The target is a DUF971 family protein from Silvimonas. The site is formed mainly by two stretches of strand, one near the N-terminus and one further along the chain, together with their adjoining loops.

Target sequence: MTPQQVVLTAQTLLLDWGDGPLRLTHVQLRAACRCSQCEAARRQGRGQTPAQDIRITRVEPLGHYAVQLVFSDGHDRGIYPWSMLRQLAA

The starting binder is a nanobody (VHH): QVQLQESGGGLVQAGGSLRLSCAASGTILSTVVTGWYRQAPGKERELVAGILGKIILEYADSVKGRFTISRDNAKNTVYLQMNSLKPEDTAVYYCAVSYSKGLGWDEKYDYWGQGTQVTVSS

The two are predicted to dock like this:
């Protein structure tokens, strides 16, 4: 479930479960946030395309099943299960 | 008491390689954040790479695929493999440890080594 390697660069989050690297841009990840705040905004028609210069500023493991990502816009509520990340990169 | 000892610096020609080592006592590097920083003359100290468990942070713009951080848990040592070295990589390199739960660009580090000099000649 946990990837063998996770690499945060200035442009991508790179994930490898042993079957080759999968890449997600920081914009893709910010847009995909499923926290209650982001979901509420989408229900109210206020979902937005993130700024193209958005960056992940911090990665924090959450047990063995997910990571929390903090973004340059101050958004810190995003929790990303490894399975979600694998599906997004597919 | 946490102590960090860098080694592996020296003089190398442009295009060459060096591997820096950071050996630790008083902490287990596999359980903490470890970072490599560098400080060139007249410049601010800057994060080069960090590692926490399976998560690696790379400072891609300045070192773009040339530097790789790794850890040997049996030796309680973190490495920085530096390839395709350029004169602008000339700096004192420091390893540092943080007891933070995450890896980030603005992380504050709790313990620092004394540094090792890397000099890249043209």
């Amino acid at each position: 479930m946990t990837p063998q390697q996770v690499v945060l660069t200035a442009q991508t989050l790179l994930l490898d479960w042993g079957d080759g690297p999968l890449r997600l841009t920081h914009v893709q990840l910010r847009a995909a946030c499923r926290c209650s705040q982001c979901e509420a905004a989408r229900r109210q028609g206020r979902g937005q395309t993130p700024a193209q210069d958005i960056r992940i500023t911090r990665v924090e493991p959450l047990g063995h099943y997910a990571v929390q990502l903090v973004f340059s816009d101050g958004h810190d509520r995003g929790i990303y299960p490894w399975s979600m990340l694998r599906q997004l990169a597919a | 008491q946490v102590q960090l000892q860098e080694s592996g610096g020296g003089l190398v020609q442009a295009g060459g390689s060096l591997r820096l080592s950071c050996a630790a006592s008083g902490t287990i590097l596999s359980t903490v954040v470890t970072g490599w920083y560098r400080q060139a003359p007249g410049k601010e100290r800057e994060l080069v790479a960090g590692i926490l468990g399976k998560i690696i942070l790379e400072y891609a713009d300045s070192v773009k695929g040339r530097f790789t951080i790794s850890r040997d848990n049996a030796k309680n040592t973190v490495y920085l493999q530096m390839n395709s070295l350029k004169p602008e990589d000339t700096a004192v390199y420091y390893c540092a440890v943080s007891y933070s739960k995450g890896l980030g660009w603005d992380e504050k580090y709790d313990y620092w080594g004394q540094g090792t000099q890397v000099t890249v000649s043209s």

Numbering is sequential along each chain and follows no antibody scheme. All structures and effects on binding here are computed predictions, presumably reasonable but not measured.

At the start, the binder's CDR2 pairs with the backbone of target V6 and L8, while CDR3 runs along target residues 56 to 60. Each trial makes replacements in the reference, meaning the best design so far.

## Trial 1: L57W, L103Q, G104N

Binder L57 rests against target L8, L103 makes a backbone hydrogen bond with target V59, and G104 grazes target T57 and R58. The predicted effect of these replacements on binding is strongly negative. No reliable pose emerges. Added bulk in both loops may be responsible, but the three changes cannot be separated.

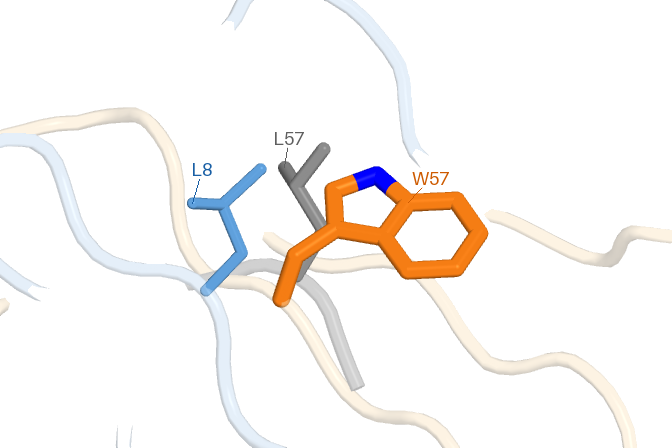
L57W beside target L8, with the old side chain gray, the new one orange and the target blue. Here and below, any dashes link polar atoms that lie close in one sampled model; only those that persist from model to model count as bonds in the text.

## Trial 2: K101L, G102L, G104D

In CDR3, K101 lies against target E60, while the two glycines skim target residues 57 to 60. Introducing these replacements sharply lowers predicted affinity and leaves the binder's placement uncertain. Glycine permits backbone angles that other residues resist, so the loop may lose a shape it needs.

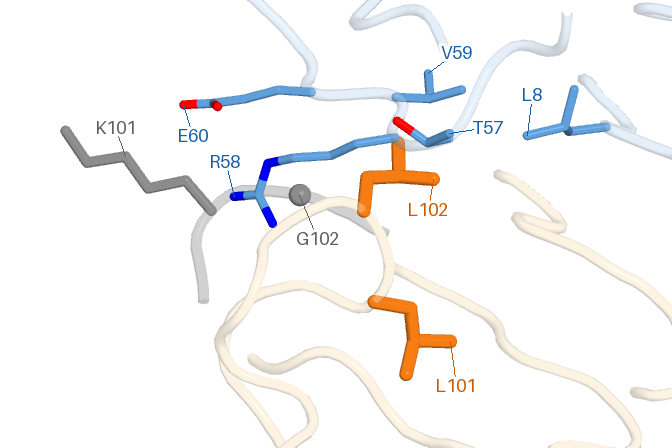
K101L and G102L with target L8, T57, R58, V59 and E60.

## Trial 3: E58D, G102N, G104N

Binder E58 contacts target V7 and pairs with the backbone of target L8, whereas G102 and G104 touch the target only lightly. The combination greatly weakens modelled binding, and no dependable complex results. The same glycines are lost as in trial 2, which casts suspicion on them without clearing E58D.

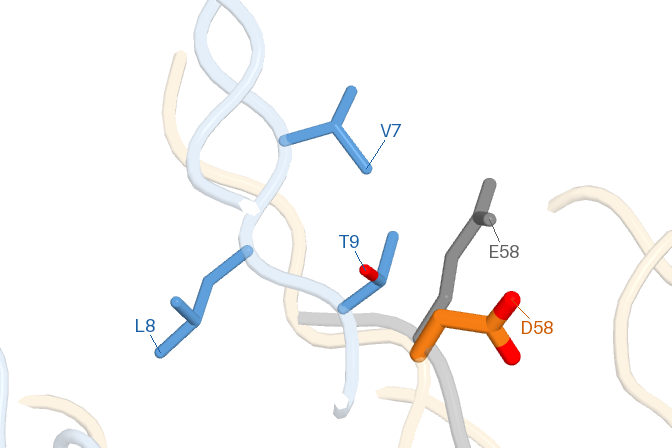
E58D near target V7, L8 and T9.

## Trial 4: T34V, L57T, W105Y

Binder T34, in CDR1, has no steady partner on the target, and L57 leans on target L8. Binder W105 sits against target T57 and hydrogen bonds to the backbone of target I56 and T57. The computed effect on binding is positive, and this design becomes the reference.

V34 still makes no steady contact, and Y105 stays against target T57. CDR2, however, slips by about one residue. Binder T57 now pairs with the backbone of target V6 and L8, I55 moves to target P3, Q4 and V6, and binder I56 takes over target V59 and P61. Threonine suits extended strands and may encourage this register, though no single replacement can be credited.

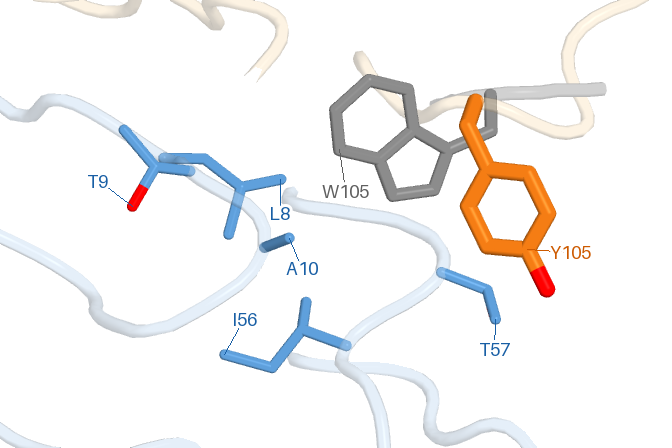
W105Y with target L8, T9, A10, I56 and T57.

## Trial 5: I55E, I56Y, G102D

Binder I55 covers target P3, Q4 and V6, binder I56 covers target V6, V59 and P61, and G102 brushes target residues 58 to 60. Introducing this set is expected to lower affinity drastically, and no convincing pose remains. A charge and a hydroxyl may be costly to bury on these largely nonpolar surfaces, and D102 could repel target E60.

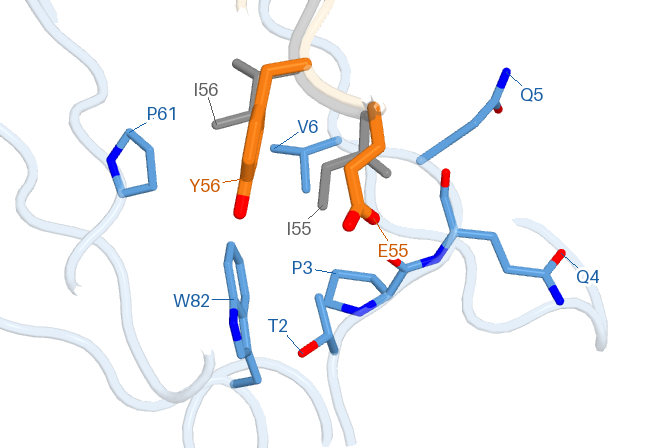
I56Y and I55E with target residues 2 to 6, P61 and W82.

## Trial 6: I56Y, G104Y, Y105I

Binder I56 occupies the patch of target V6, V59 and P61. G104 lies just within reach of target T57 and R58, and Y105 rests on that threonine. These replacements severely weaken predicted binding. Without a trustworthy pose, crowding by the new tyrosines is only a guess.

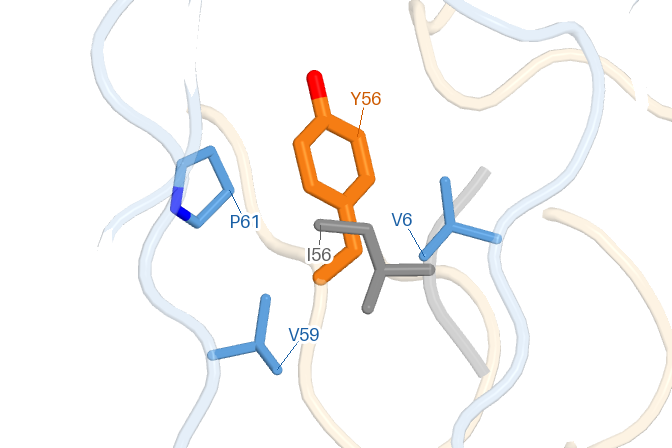
I56Y with target V6, V59 and P61.

## Trial 7: L103G

Binder L103 shares a backbone hydrogen bond with target V59. The modelled effect of L103G on binding is strongly negative, with no well-defined complex. Glycine can make the same bond, so that contact does not explain the loss. Perhaps the leucine side chain keeps CDR3 ordered enough to pair.

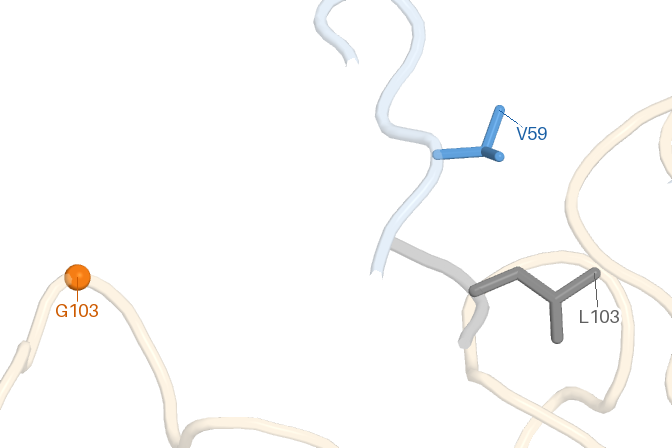
L103G beside target V59.

## Trial 8: E107I

Binder E107, in CDR3, forms a salt bridge with target R58. Introducing E107I raises predicted affinity, and the replacement is carried forward.

I107 lies against target R58. Neighboring binder D106 gains contact with target T57 and R58, including a hydrogen bond to the threonine, while K101 loosens from target E60. Exposed salt bridges often contribute little, and here nonpolar contact with the arginine plus a better placed D106 seem to be worth more.

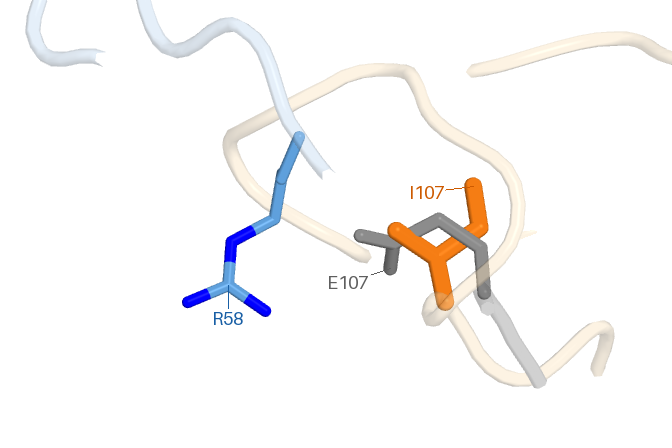
E107I beside target R58.

## Trial 9: L52F, Y59V, L103V

In CDR2, L52 touches target P61, while Y59 rests on target V7 and pairs with the backbone of target L8. L103 pairs with target V59. Together the replacements weaken computed binding.

F52 and V103 preserve the old contacts, but binder V59 has no steady partner, and CDR2 slides back toward its starting register. Losing the tyrosine anchor is a plausible cause, though it is not tested alone.

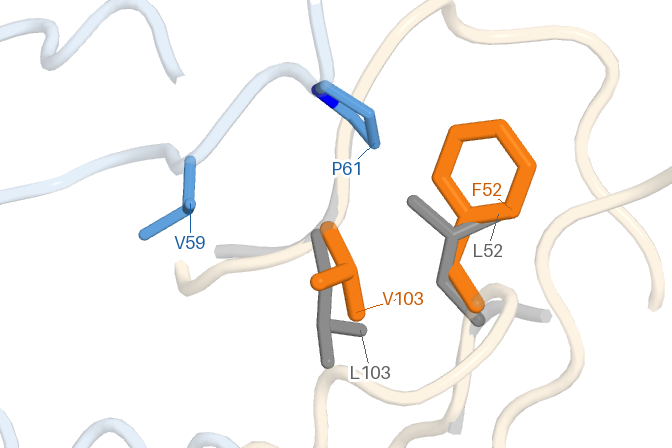
L103V and L52F with target V59 and P61.

## Trial 10: T57Y

Binder T57 makes backbone hydrogen bonds with target V6 and L8. The predicted effect of T57Y on binding is strongly negative.

Y57 merely leans on target L8, as the original leucine did, and binder I55 returns to target V59 and P61. This single change suggests that position 57 helps set the strand register, with tyrosine favoring the earlier one.

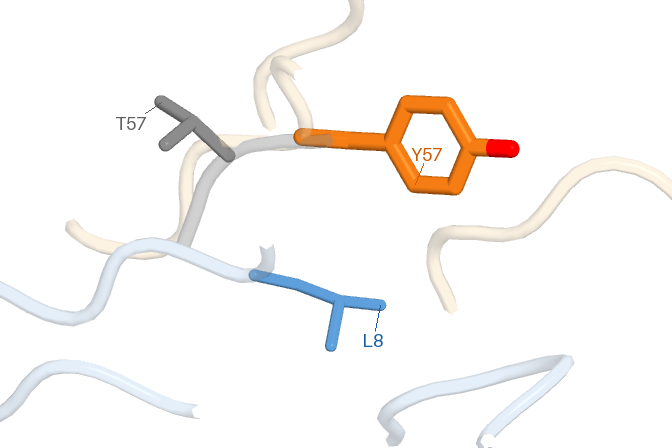
T57Y beside target L8.

## Trial 11: S98A

Binder S98, early in CDR3, has no consistent contact with the target. Introducing S98A keeps predicted affinity about the same, and the reference retains serine. Alanine makes no steady contact either, so the hydroxyl appears to matter little.

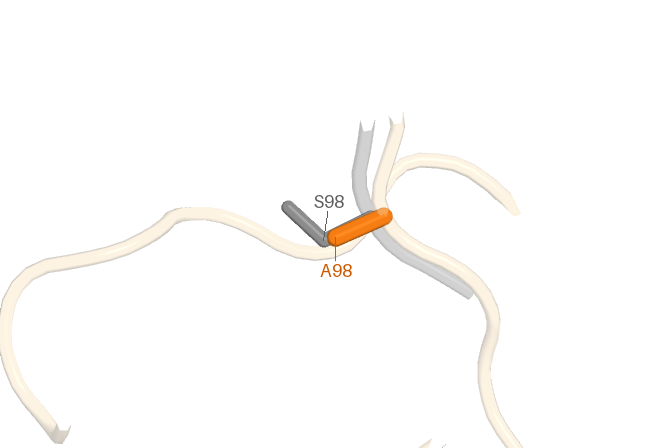
S98A, with no target residue close enough to draw.

## Trial 12: L103I, Y105I, D106Y

Binder L103 pairs with the backbone of target V59, and Y105 and D106 with that of target T57. D106 also hydrogen bonds to this threonine and forms a salt bridge with target R58. The set greatly weakens modelled binding, leaving no credible pose. Tyrosine cannot supply the aspartate's charge, and the branched isoleucines may also distort the loop.

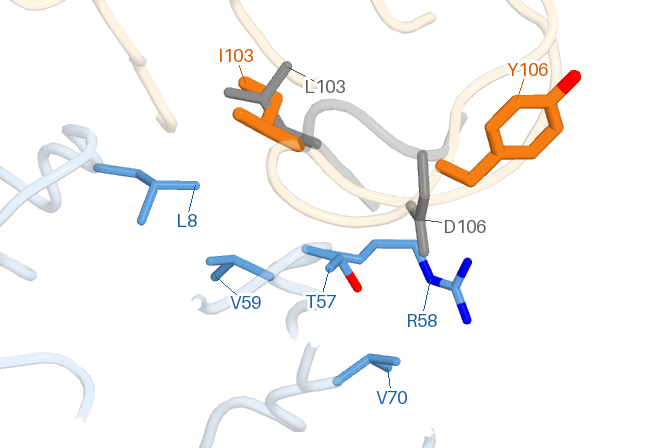
D106Y and L103I with target L8, T57, R58, V59 and V70.

## Trial 13: I55F, K101M, G104S

Binder I55 sits on target P3, Q4 and V6. K101 has only glancing contact with target E60 and P61, as does G104 with target T57 and R58. The expected effect on binding is strongly negative, and the binder cannot be placed reliably. Losing G104 is again a suspect, alongside the larger ring at 55.

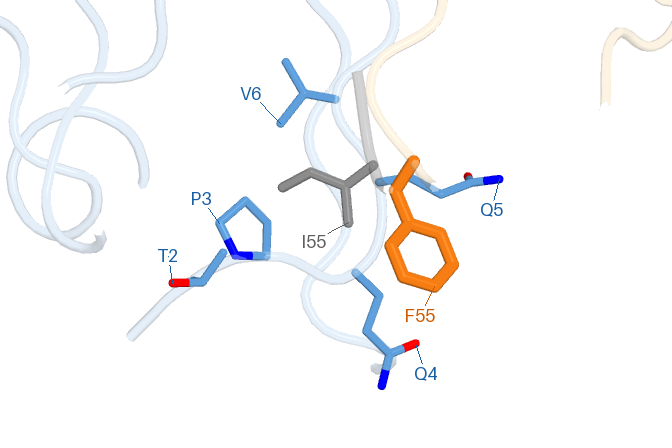
I55F with target T2, P3, Q4, Q5 and V6.

## Trial 14: I55W, T57M, K101N

Binder I55 touches target P3 and Q4 and pairs with target V6, binder T57 pairs with target V6 and L8, and K101 skims target E60 and P61. Introducing these replacements lowers computed affinity by a wide margin.

The backbone bonds survive, and N101 contacts target E60. W55 trades target P3 and Q4 for T2 and W82, while binder I56 loses target V59. The tryptophan may disturb its neighbor's fit, but the contacts do not fully explain so large a drop.

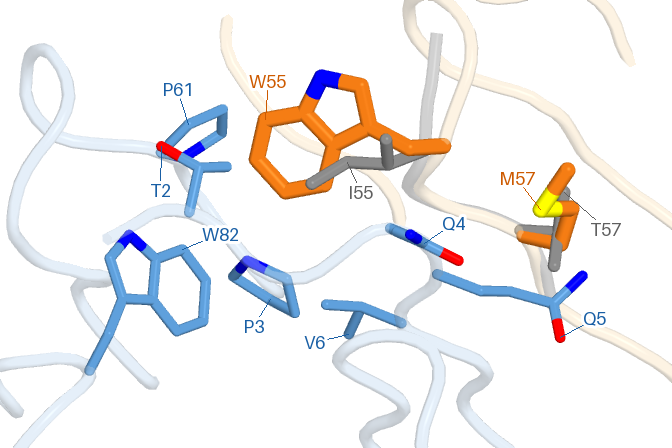
I55W and T57M with target residues 2 to 6, P61 and W82.

## Trial 15: E58D

In the current register, binder E58 lies against target L8. E58D weakens predicted binding. Aspartate still touches that leucine, but its shorter chain probably offers less nonpolar surface and holds the charge closer.

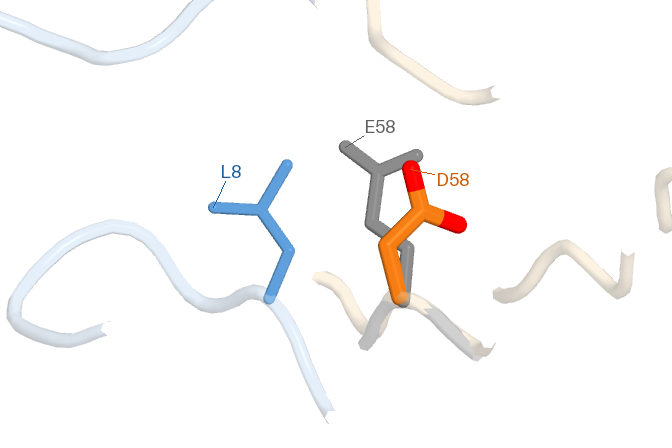
E58D beside target L8.

## Trial 16: E58K

This replacement reverses the charge of the same binder glutamate on target L8. The modelled effect on binding is negative.

K58 keeps that contact and I55 reaches target W82, but binder Y59 loses its backbone bond to target L8, and framework K64 leaves target T9. Lysine apparently unsettles the end of the paired strand.

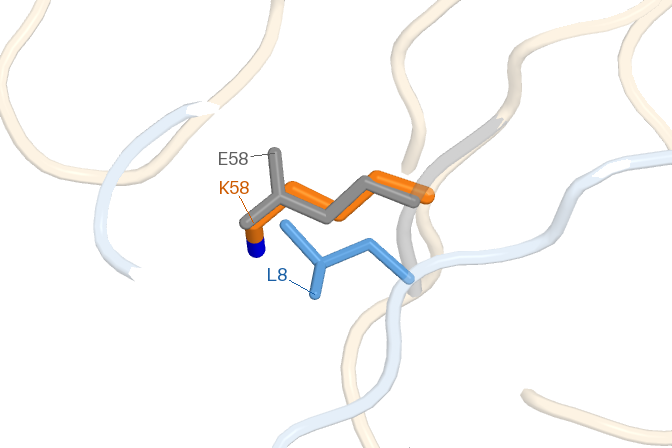
E58K beside target L8.

## Trial 17: G104Y

Binder G104 makes only faint contact with target T57 and R58. Introducing G104Y sharply lowers predicted affinity and gives no reliable pose. Here the position is tested alone, and the result matches the combinations containing N, D, S or Y at 104. The loop probably needs glycine's small size or its backbone freedom.

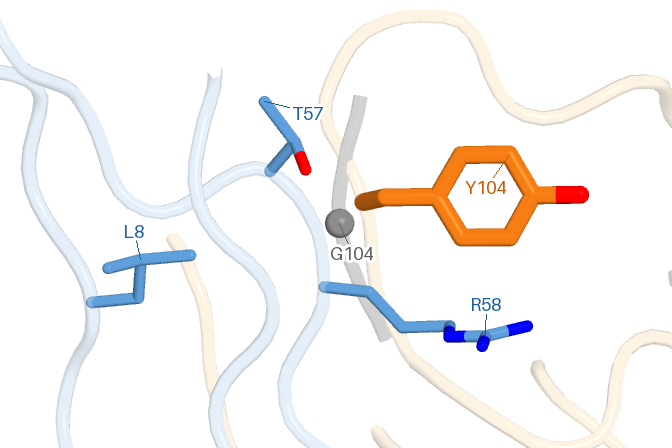
G104Y with target L8, T57 and R58.

## Trial 18: I56F, E58M, Y105F

Binder I56 contacts target V59 and P61, E58 rests on target L8, and Y105 lies against target T57 and pairs with its backbone. The combination improves predicted binding and becomes the reference.

F56 spans target V6, V59, P61, V67 and W82, and M58 offers target L8 an uncharged partner. F105 keeps the backbone bond while settling against target L8, T9 and A10. Better hydrophobic burial is the likely reason, although the individual contributions are unknown.

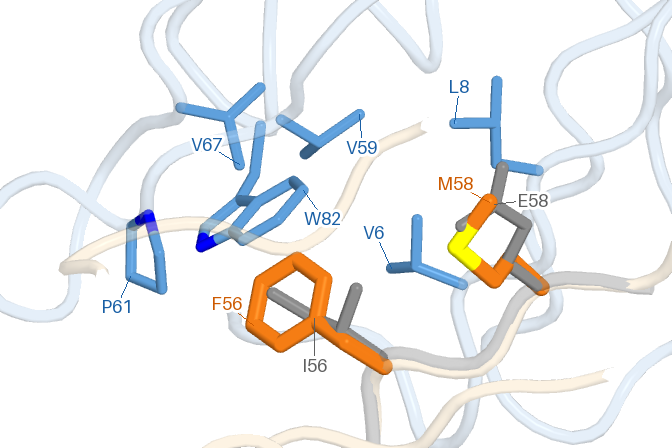
I56F and E58M with target V6, L8, V59, P61, V67 and W82.

## What this target wants

The best design overall comes from trial 18. It carries T34V, I56F, L57T, E58M, W105F and E107I, and is predicted to bind far better than the start, with a confidently modelled interface.

Final sequence: QVQLQESGGGLVQAGGSLRLSCAASGTILSTVVVGWYRQAPGKERELVAGILGKIFTMYADSVKGRFTISRDNAKNTVYLQMNSLKPEDTAVYYCAVSYSKGLGFDIKYDYWGQGTQVTVSS

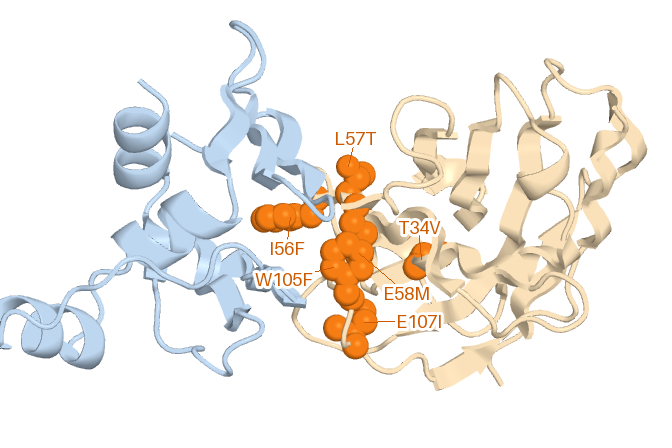
The final complex, with the target pale blue, the binder pale orange and side chains that differ from the start as orange spheres.

The predictions favor a CDR2 strand paired with target V6 and L8 through binder I55, T57 and Y59. Around that pairing they favor nonpolar side chains: L52 on target P61, phenylalanine at 56 in the hydrophobic patch, and methionine at 58 on target L8. The last two are supported only jointly with F105. Framework D61 and K64 extend the interface to target Q11 and T9.

In CDR3, the predictions favor L103 pairing with target V59, glycine at 104, an aromatic ring at 105, and D106 with nonpolar I107 around target R58.

The clearest things to avoid in the binder are tyrosine at 57 or 104, glycine at 103, and aspartate or lysine at 58. Replacing I55 or G102, or putting tyrosine at 56, also looks unfavorable, though that evidence comes only from combined replacements.